User: The target is a thioredoxin-like fold domain-containing protein from a marine sediment metagenome: MAIQEKFDECYSIEDNQKALACLKEMVKHSSGSCRPKLVLLTQKNCVPCSEEKTLRKPDIASGVIQEVNIDSSEGLEIIAKNGIDNVPALLFLDCNNNLINPSV

The starting nanobody, numbered sequentially along its chain, is: EVQLVESGGGLVQTGDSLRLSCAASGSVFTNNLVAWFRQAPGKQRELVARVSADDDLLYADFAKVRFTISRDTAKQTVYLQMSSLRPEDTAVYYCAVVDGHRFYWGQGTQVTVSS

The predicted pose of the binder on its target:
Amino acid sequence: MAIQEKFDECYSIEDNQKALACLKEMVKHSSGSCRPKLVLLTQKNCVPCSEEKTLRKPDIASGVIQEVNIDSSEGLEIIAKNGIDNVPALLFLDCNNNLINPSV
Amino acid sequence: EVQLVESGGGLVQTGDSLRLSCAASGSVFTNNLVAWFRQAPGKQRELVARVSADDDLLYADFAKVRFTISRDTAKQTVYLQMSSLRPEDTAVYYCAVVDGHRFYWGQGTQVTVSS
């Protein structure tokens, strides 16, 4: 119940840096067996992916953002389920690797 | 712009084999990640198999024994050889390629397996 409402609050924030910080706090403070996550989809030999990994380096190191390579089975699952069209992609997912979308 | 066209689907019986083909409008299958996905009615699209840019193979558990992905770079075609088909393999099968950092998807080919 609170996850969708909290996500909608973060999503409504106009400043992209503040909106992302809001989502990172959701990930840090989530509990239970089915927790939301931030995933950065990347590919090797991808210049924009390397730039995004550099930008997100502290968050990847802390585990707040999980880097997932599209060559992996999890990466391909995320692509298939959500129709991802390009990388890098920073995604807010539920525990089943489905995108969490704003309510409207 | 890259267009992918799947073919080779159809209605078959349990135990049959089929070979799906995916043809590209351009030269995109060399050194790129290529994959087959499927989507059964009312279900989410799922991976069947992929060949990586380095030619490493990955199969979903249901496909590991029964299906083989391959590519022919001279023909710019990717194949999915399916054997021992079961009713649960009934789905629309899609091919996809990652070229650069863009994903290109085919429109799909229907495979229907009757009992």
């Amino acid at each position: 119940m609170a996850i969708q409402e909290k996500f909608d609050e973060c999503y409504s924030i106009e400043d992209n840096q503040k909106a992302l910080a809001c989502l990172k706090e959701m990930v840090k403070h989530s509990s239970g067996s089915c927790r939301p996550k931030l995933v950065l989809l990347t590919q090797k030999n991808c210049v924009p992916c390397s730039e995004e990994k550099t930008l997100r380096k502290p968050d990847i190191a802390s585990g707040v953002i999980q880097e997932v390579n599209i060559d992996s089975s999890e990466g391909l699952e995320i692509i298939a389920k959500n129709g991802i069209d390009n990388v890098p992609a920073l995604l807010f997912l539920d525990c089943n690797n489905n995108l969490i979308n704003p309510s409207v | 712009e890259v267009q992918l066209v799947e073919s080779g689907g159809g209605l078959v019986q349990t135990g049959d084999s089929l070979r799906l083909s995916c043809a590209a409008s351009g030269s995109v299958f060399t050194n790129n990640l290529v994959a087959w996905f499927r989507q059964a009615p009312g279900k989410q699209r799922e991976l069947v198999a992929r060949v990586s840019a380095d030619d490493d193979l990955l199969y979903a558990d249901f496909a590991k024994v029964r299906f083989t992905i391959s590519r022919d770079t001279a023909k710019q075609t990717v194949y999915l050889q399916m054997s021992s088909l079961r009713p649960e393999d009934t789905a629309v099968y899609y091919c996809a390629v990652v070229d650069g950092h863009r994903f290109y998807w085919g429109q799909g080919t229907q495979v229907t397996v009757s009992s």

Reply: All structures and binding effects discussed here are inferred by computation, not observed.

User: What does Leu58Phe + Val98His do to the nanobody?

Reply: It is expected to reduce affinity sharply. In the starting design, CDR2's Leu58 rests against target Ser73 and CDR3's Val98 against target Ile70. Both replacements are bulkier and might crowd those spots, but the variant has no reliable modelled pose.

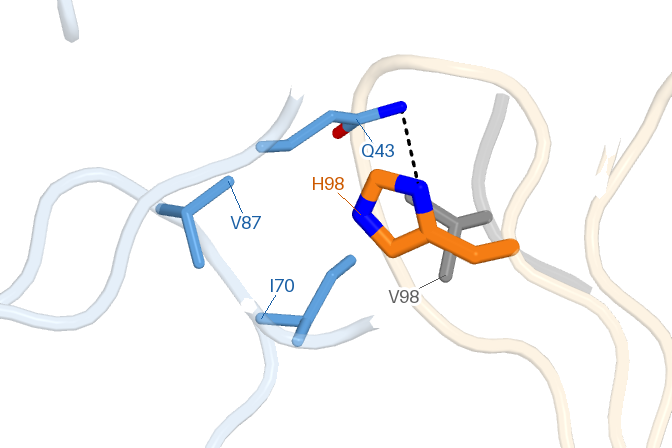
Val98His near target Gln43, Ile70 and Val87, with old side chains gray, new ones orange and target residues blue. In every panel, a dashed line is a polar contact in that particular model; the text counts only contacts that most of the models share.

User: What about Leu33Tyr + Val98Ser?

Reply: A large reduction in affinity is expected. CDR1's Leu33, which lies against target Asp71, gains a ring, while position 98 turns polar beside target Ile70. The complex cannot be modelled confidently, so the cause stays open.

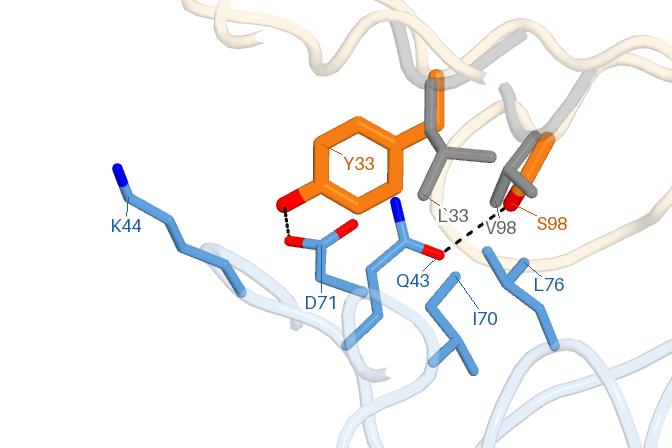
Leu33Tyr + Val98Ser near target Ile70 and Asp71.

User: And Arg50Ile + Ser52Arg + His101Tyr + Arg102Lys?

Reply: This is expected to reduce affinity greatly. Isoleucine cannot make the hydrogen bond that CDR2's Arg50 donates to target Asp71's backbone. His101 pairs backbone to backbone with target Val87, while Ser52 and Arg102 only graze the target. No dependable pose shows what replaces these contacts.

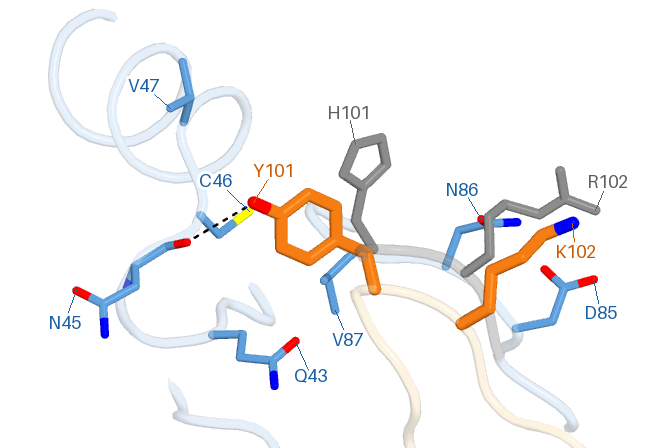
His101Tyr + Arg102Lys near target Asp85, Asn86 and Val87.

User: How does Arg50Asn + Gly100Tyr + His101Asn + Phe103Ile fare?

Reply: It is expected to enhance affinity, and becomes the parent sequence. Where Gly100 offered almost nothing, tyrosine lies against target Cys46 and Pro48 and hydrogen-bonds to target Val47's backbone. Asn101 and Ile103 preserve the backbone pairing with target Val87 and Asp85, and Ile103 trades side contacts with target Asn86 and Val87 for Ile84. Asn50 gives up the bond to target Asp71 but still touches Leu76. The added surface plausibly helps, though no change is isolated.

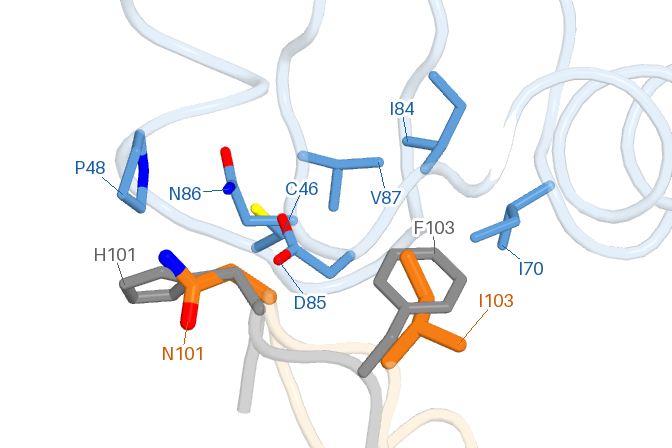
Phe103Ile + His101Asn near target Ile84, Asp85 and Val87.

User: What follows from Asn50Arg + Val98Asn + Tyr100Asp + Ile103Phe?

Reply: Affinity is expected to stay about the same, so the parent sequence stands. Asp100 loses all the tyrosine's contacts, and Phe103 no longer reaches target Ile84. However, Arg50 regains its backbone bond to target Asp71 and adds a salt bridge there, while Asn98 hydrogen-bonds to target Gln43. These polar gains may offset the lost packing.

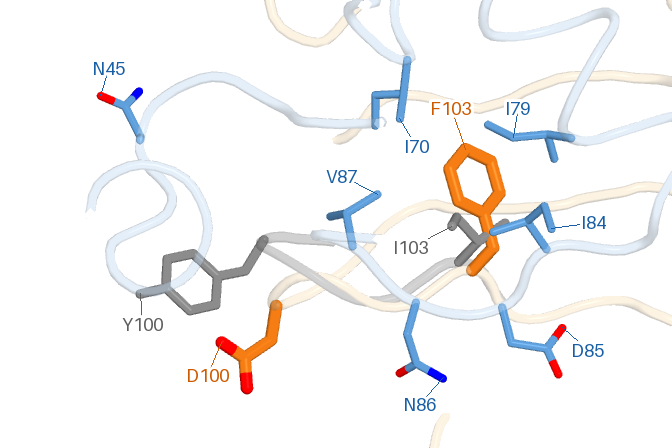
Ile103Phe + Tyr100Asp near target Asn45, Ile79 and Asp85.

User: What about Leu58Val + Ile103Leu?

Reply: Expected affinity falls steeply, and no trustworthy pose emerges. Valine shortens the side chain touching target Ser73, and leucine shifts the branch point of the one nestled among target Ile70, Ile79 and Ile84. Shape may matter even when hydrophobicity is conserved.

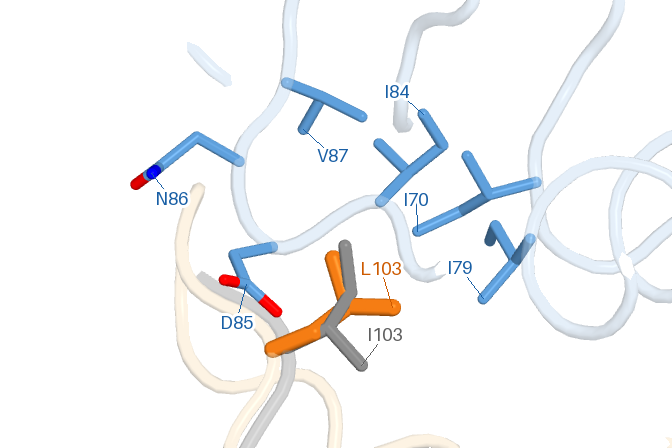
Ile103Leu near target Ile70, Ile79 and Ile84.

User: And Leu33Gln + Asn50His?

Reply: An enhancement in affinity is expected, making this the parent sequence. Gln33 stays against target Asp71 and exchanges contact with target Leu76 for a hydrogen bond to Gln43, so an amide seems to suit this partly polar patch. His50 spans target Asp71 and Leu76. The binder's Arg45 and Tyr100 also gain hydrogen bonds, although Ile103 slips off target Ile70.

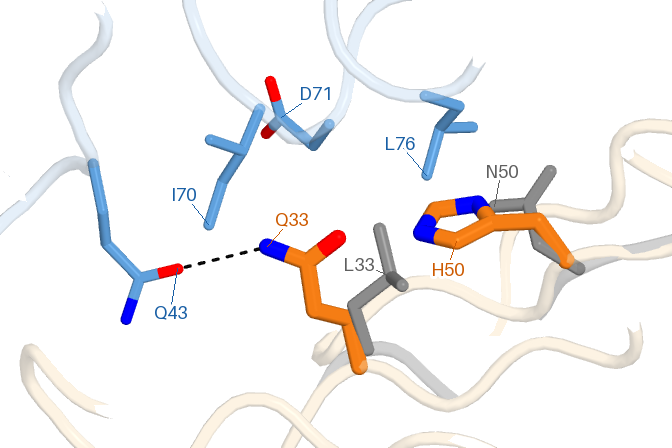
Leu33Gln + Asn50His near target Gln43, Asp71 and Leu76.

User: What does Gln33Ile + Tyr100Val + Asn101Ala + Ile103Asn do?

Reply: It is expected to reduce affinity heavily. The changes remove the amide bonded to target Gln43, shrink two CDR3 side chains and put a polar group where Ile103 meets target Ile79 and Ile84. Without a credible pose, any of these could be responsible.

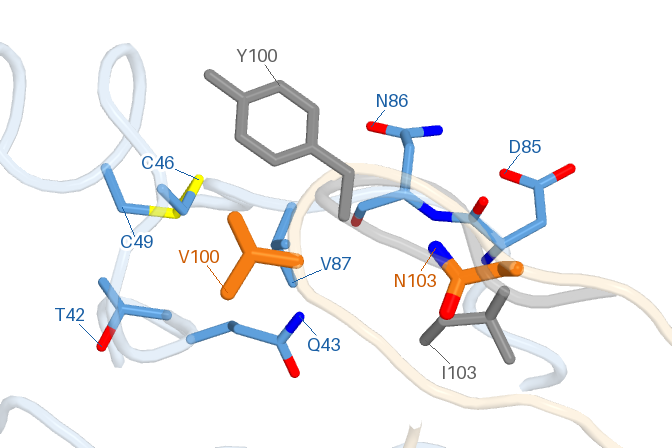
Tyr100Val + Ile103Asn overlaid on the parent's pose, near target Cys46 and Asp85.

User: How about Leu58Phe + Tyr100Gln + Asn101Arg + Ile103Leu?

Reply: Here affinity is expected to drop substantially. Arg101 takes over the packing on target Cys46 and Pro48, but Gln100 holds nothing steadily and Phe58 merely brushes target Ser73. Leu103 retains only target Ile79, losing the backbone bond to Asp85, which suggests a loosened CDR3 anchor.

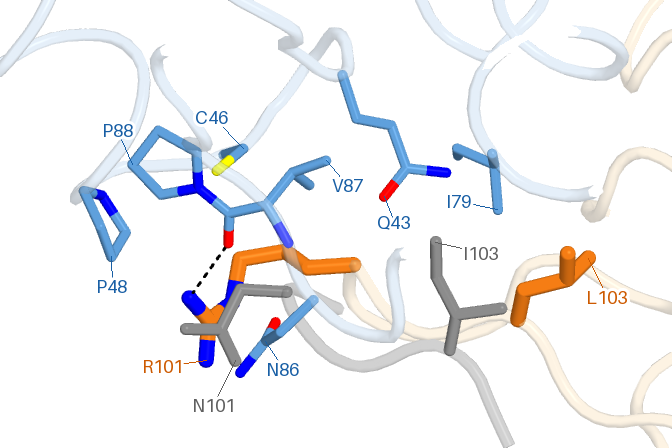
Asn101Arg + Ile103Leu near target Cys46, Pro48, Ile79 and Val87.

User: And His50Arg + Tyr100Asp?

Reply: Little change in affinity is expected, and the parent sequence is kept. Asp100 again forfeits the tyrosine's contacts, but Arg50 bonds to target Asp71's backbone, Gln33 switches its hydrogen bond to that same residue, and Asn101 reaches target Cys46. The tyrosine appears dispensable when Arg50 is present.

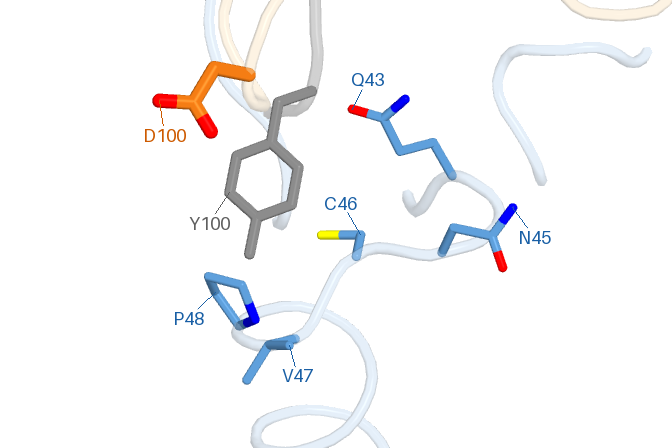
Tyr100Asp near target Cys46, Val47 and Pro48.

User: What about Gln33Leu + Ala53Ser + Val98Leu + Asn101Tyr?

Reply: That combination is expected to reduce affinity considerably. Leu33 and Leu98 both touch target Ile70, Tyr101 reaches target Cys46 and Pro48, and Ser53 adds little. Yet the hydrogen bonds from the binder's position 33, Arg45 and Tyr100 disappear. Extra packing and new polar contacts from its His50 and Asp54 apparently fail to compensate.

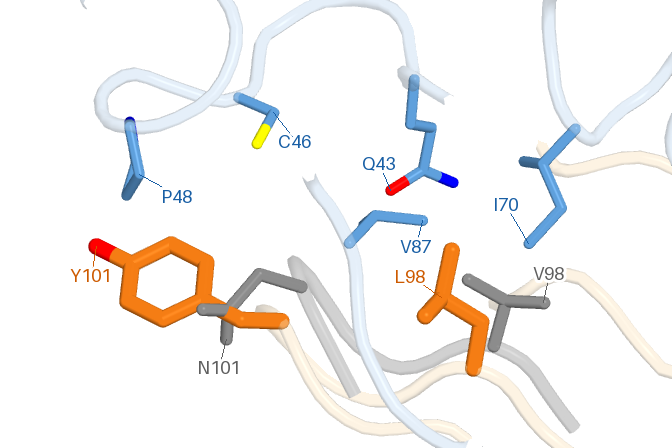
Asn101Tyr + Val98Leu near target Cys46, Pro48 and Ile70.

User: What happens with His50Thr + Leu58Ile + Val98Asn + Arg102Tyr?

Reply: A major reduction in affinity is expected, with no convincing pose. Threonine may be too short to span target Asp71 and Leu76 as His50 does. Asn98 was tolerated earlier, and Leu58 and Arg102 hardly meet the target, so the contacts leave this largely unexplained.

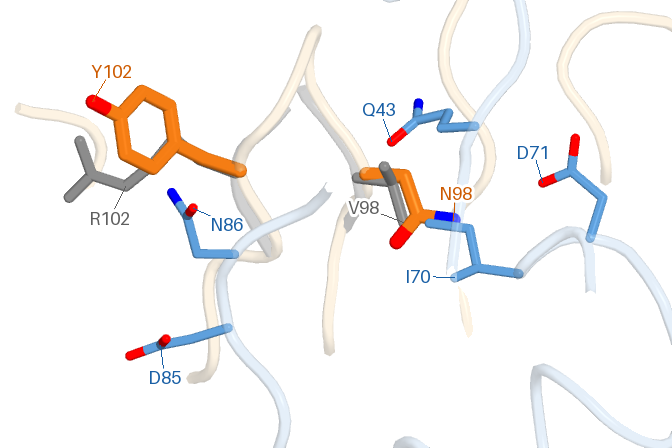
Val98Asn + Arg102Tyr near target Ile70, Asp85 and Asn86.

User: And Gln33Phe + Asn101Leu?

Reply: Affinity is expected to be much reduced. Two amides become hydrophobes: phenylalanine cannot reproduce Gln33's bond to target Gln43, and leucine alters the residue paired with target Val87. The modelled arrangement is too uncertain to separate their effects.

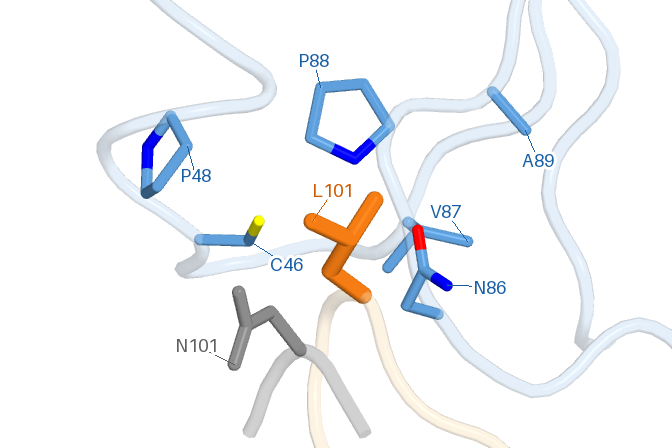
Asn101Leu overlaid on the parent's pose, near target Pro48 and Val87.

User: How does Tyr100Phe + Ile103Arg compare?

Reply: It is expected to reduce affinity severely. Phenylalanine lacks the hydroxyl available to bond to target Val47's backbone, and arginine brings a charge toward target Ile79 and Ile84. Since Tyr100 can sometimes be replaced, the charge is the likelier problem, though no reliable pose confirms it.

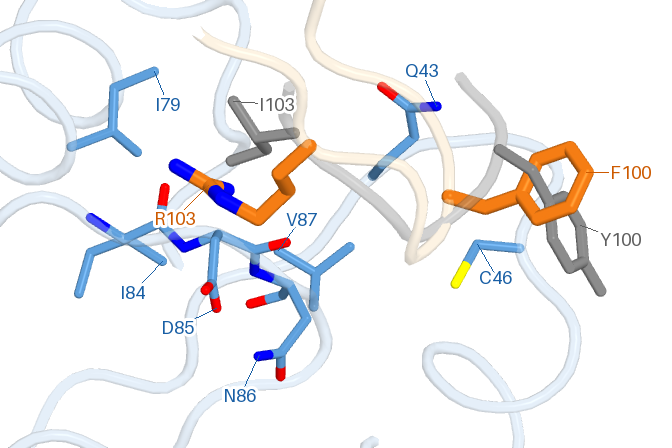
Tyr100Phe + Ile103Arg overlaid on the parent's pose, near target Cys46, Ile79 and Ile84.

User: What about Val98Ile + Tyr100Leu + Asn101Ser + Ile103Val?

Reply: Expected affinity is far lower. The changes enlarge the residue beside target Ile70 and trim those against target Pro48, Val87 and Ile79. Together they may spoil CDR3's fit, but the model cannot place the binder with confidence.

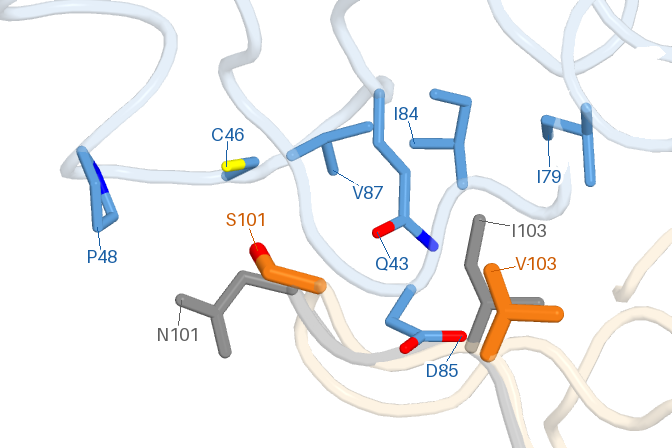
Asn101Ser + Ile103Val near target Ile79, Ile84 and Val87.

User: And Leu58Phe + Arg102Ser?

Reply: A steep reduction in affinity is expected. Both original residues only skim the target, as does Phe58, and Ser102 even gains a hydrogen bond to target Asn86. The cost may be indirect: framework Phe37 leaves target Ile79, Arg45 loses its bond to target Ala80, and Gln33 shifts its bond from target Gln43 to Ile70.

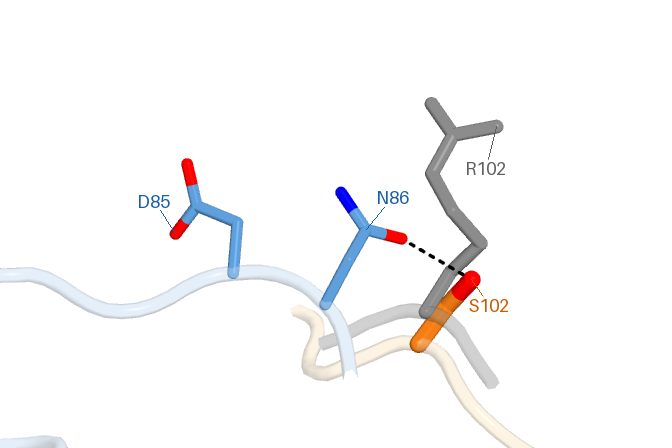
Arg102Ser near target Asp85 and Asn86.

User: What does Gln33Leu + Asp99Tyr + Tyr100Asp + Ile103Phe give?

Reply: It is expected to reduce affinity markedly. Leu33 and Phe103 pack broadly, but Leu33 cannot bond to target Gln43, neither Tyr99 nor Asp100 engages the target, and the binder's Phe37 and Arg45 lose the same contacts again. This time there is no Arg50 that might offset losing Tyr100.

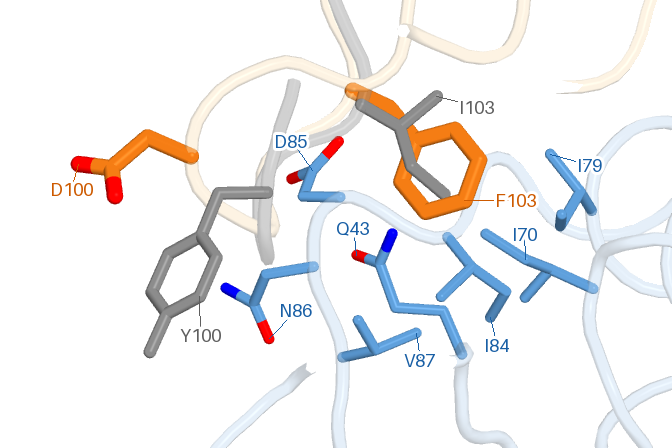
Ile103Phe + Tyr100Asp near target Gln43, Ile79 and Asp85.

User: How about His50Asn + Val98Gly?

Reply: This pair is expected to enhance affinity, and is carried into the parent sequence. Both side chains shrink: Asn50 keeps only target Leu76, and Gly98 gives up target Ile70. Gln33 now bonds to that isoleucine's backbone instead of target Gln43, Asp54 forms a salt bridge with target Lys44, and Tyr100 packs against target Val47 instead of bonding to it. The freed space may let neighbours settle better.

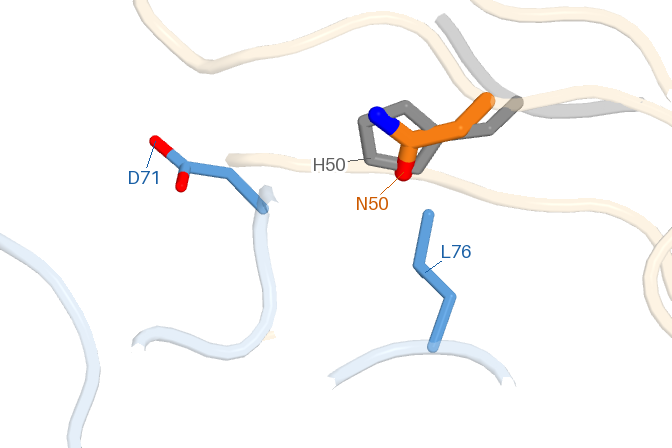
His50Asn near target Asp71 and Leu76.

User: And Gly98Arg + Asp99Asn + Asn101Arg + Ile103Glu?

Reply: Affinity is expected to fall dramatically, and no dependable pose results. Positions 98 and 99 only brush target Gln43, but arginine adds bulk at 98 and at the residue paired with target Val87. Glutamate brings negative charge to the target's isoleucine cluster, beside Asp85, which is probably unfavorable.

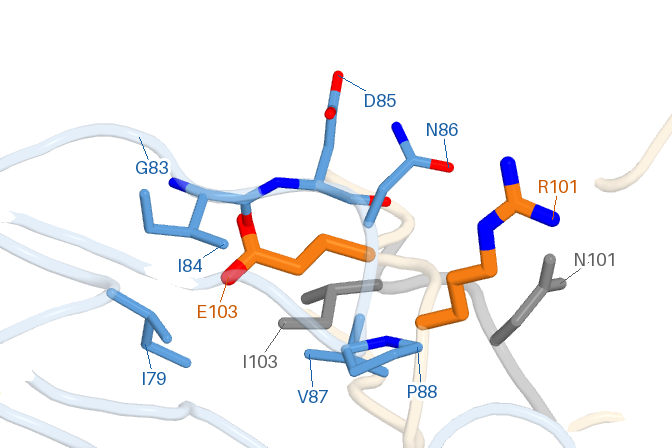
Asn101Arg + Ile103Glu overlaid on the parent's pose, near target Ile84, Asp85 and Val87.

User: Which design comes out best, and what does this target want?

Reply: The best carries Leu33Gln + Arg50Asn + Val98Gly + Gly100Tyr + His101Asn + Phe103Ile. It has a confidently modelled interface and is expected to enhance affinity greatly over the start: EVQLVESGGGLVQTGDSLRLSCAASGSVFTNNQVAWFRQAPGKQRELVANVSADDDLLYADFAKVRFTISRDTAKQTVYLQMSSLRPEDTAVYYCAVGDYNRIYWGQGTQVTVSS

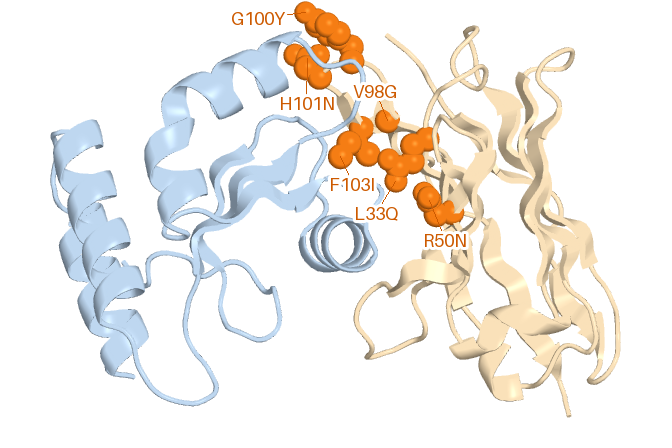
The final complex, target pale blue and binder pale orange, with side chains that differ from the start as orange spheres.

The predictions favor a CDR3 whose positions 101 and 103 pair with the backbone of target Val87 and Asp85. They prefer asparagine at 101, and isoleucine at 103 against target Ile70, Ile79 and Ile84, with phenylalanine tolerated. Tyr100 covers target Cys46 to Pro48, though aspartate is accepted alongside Arg50. The best combination also has glycine at 98, hydrogen-bonding glutamine at 33, asparagine at 50 against target Leu76, and Asp54 paired with target Lys44. Framework Phe37, Gln44, Arg45, Leu47 and Trp105 hold the target helix around Leu76 to Lys81.

The predictions discourage polar, charged or reshaped aliphatic residues at 103, large side chains at 98 or 101, aromatics at 33, and replacing Leu58 or Arg102. Because changes always come in groups, these preferences describe combinations more securely than single residues.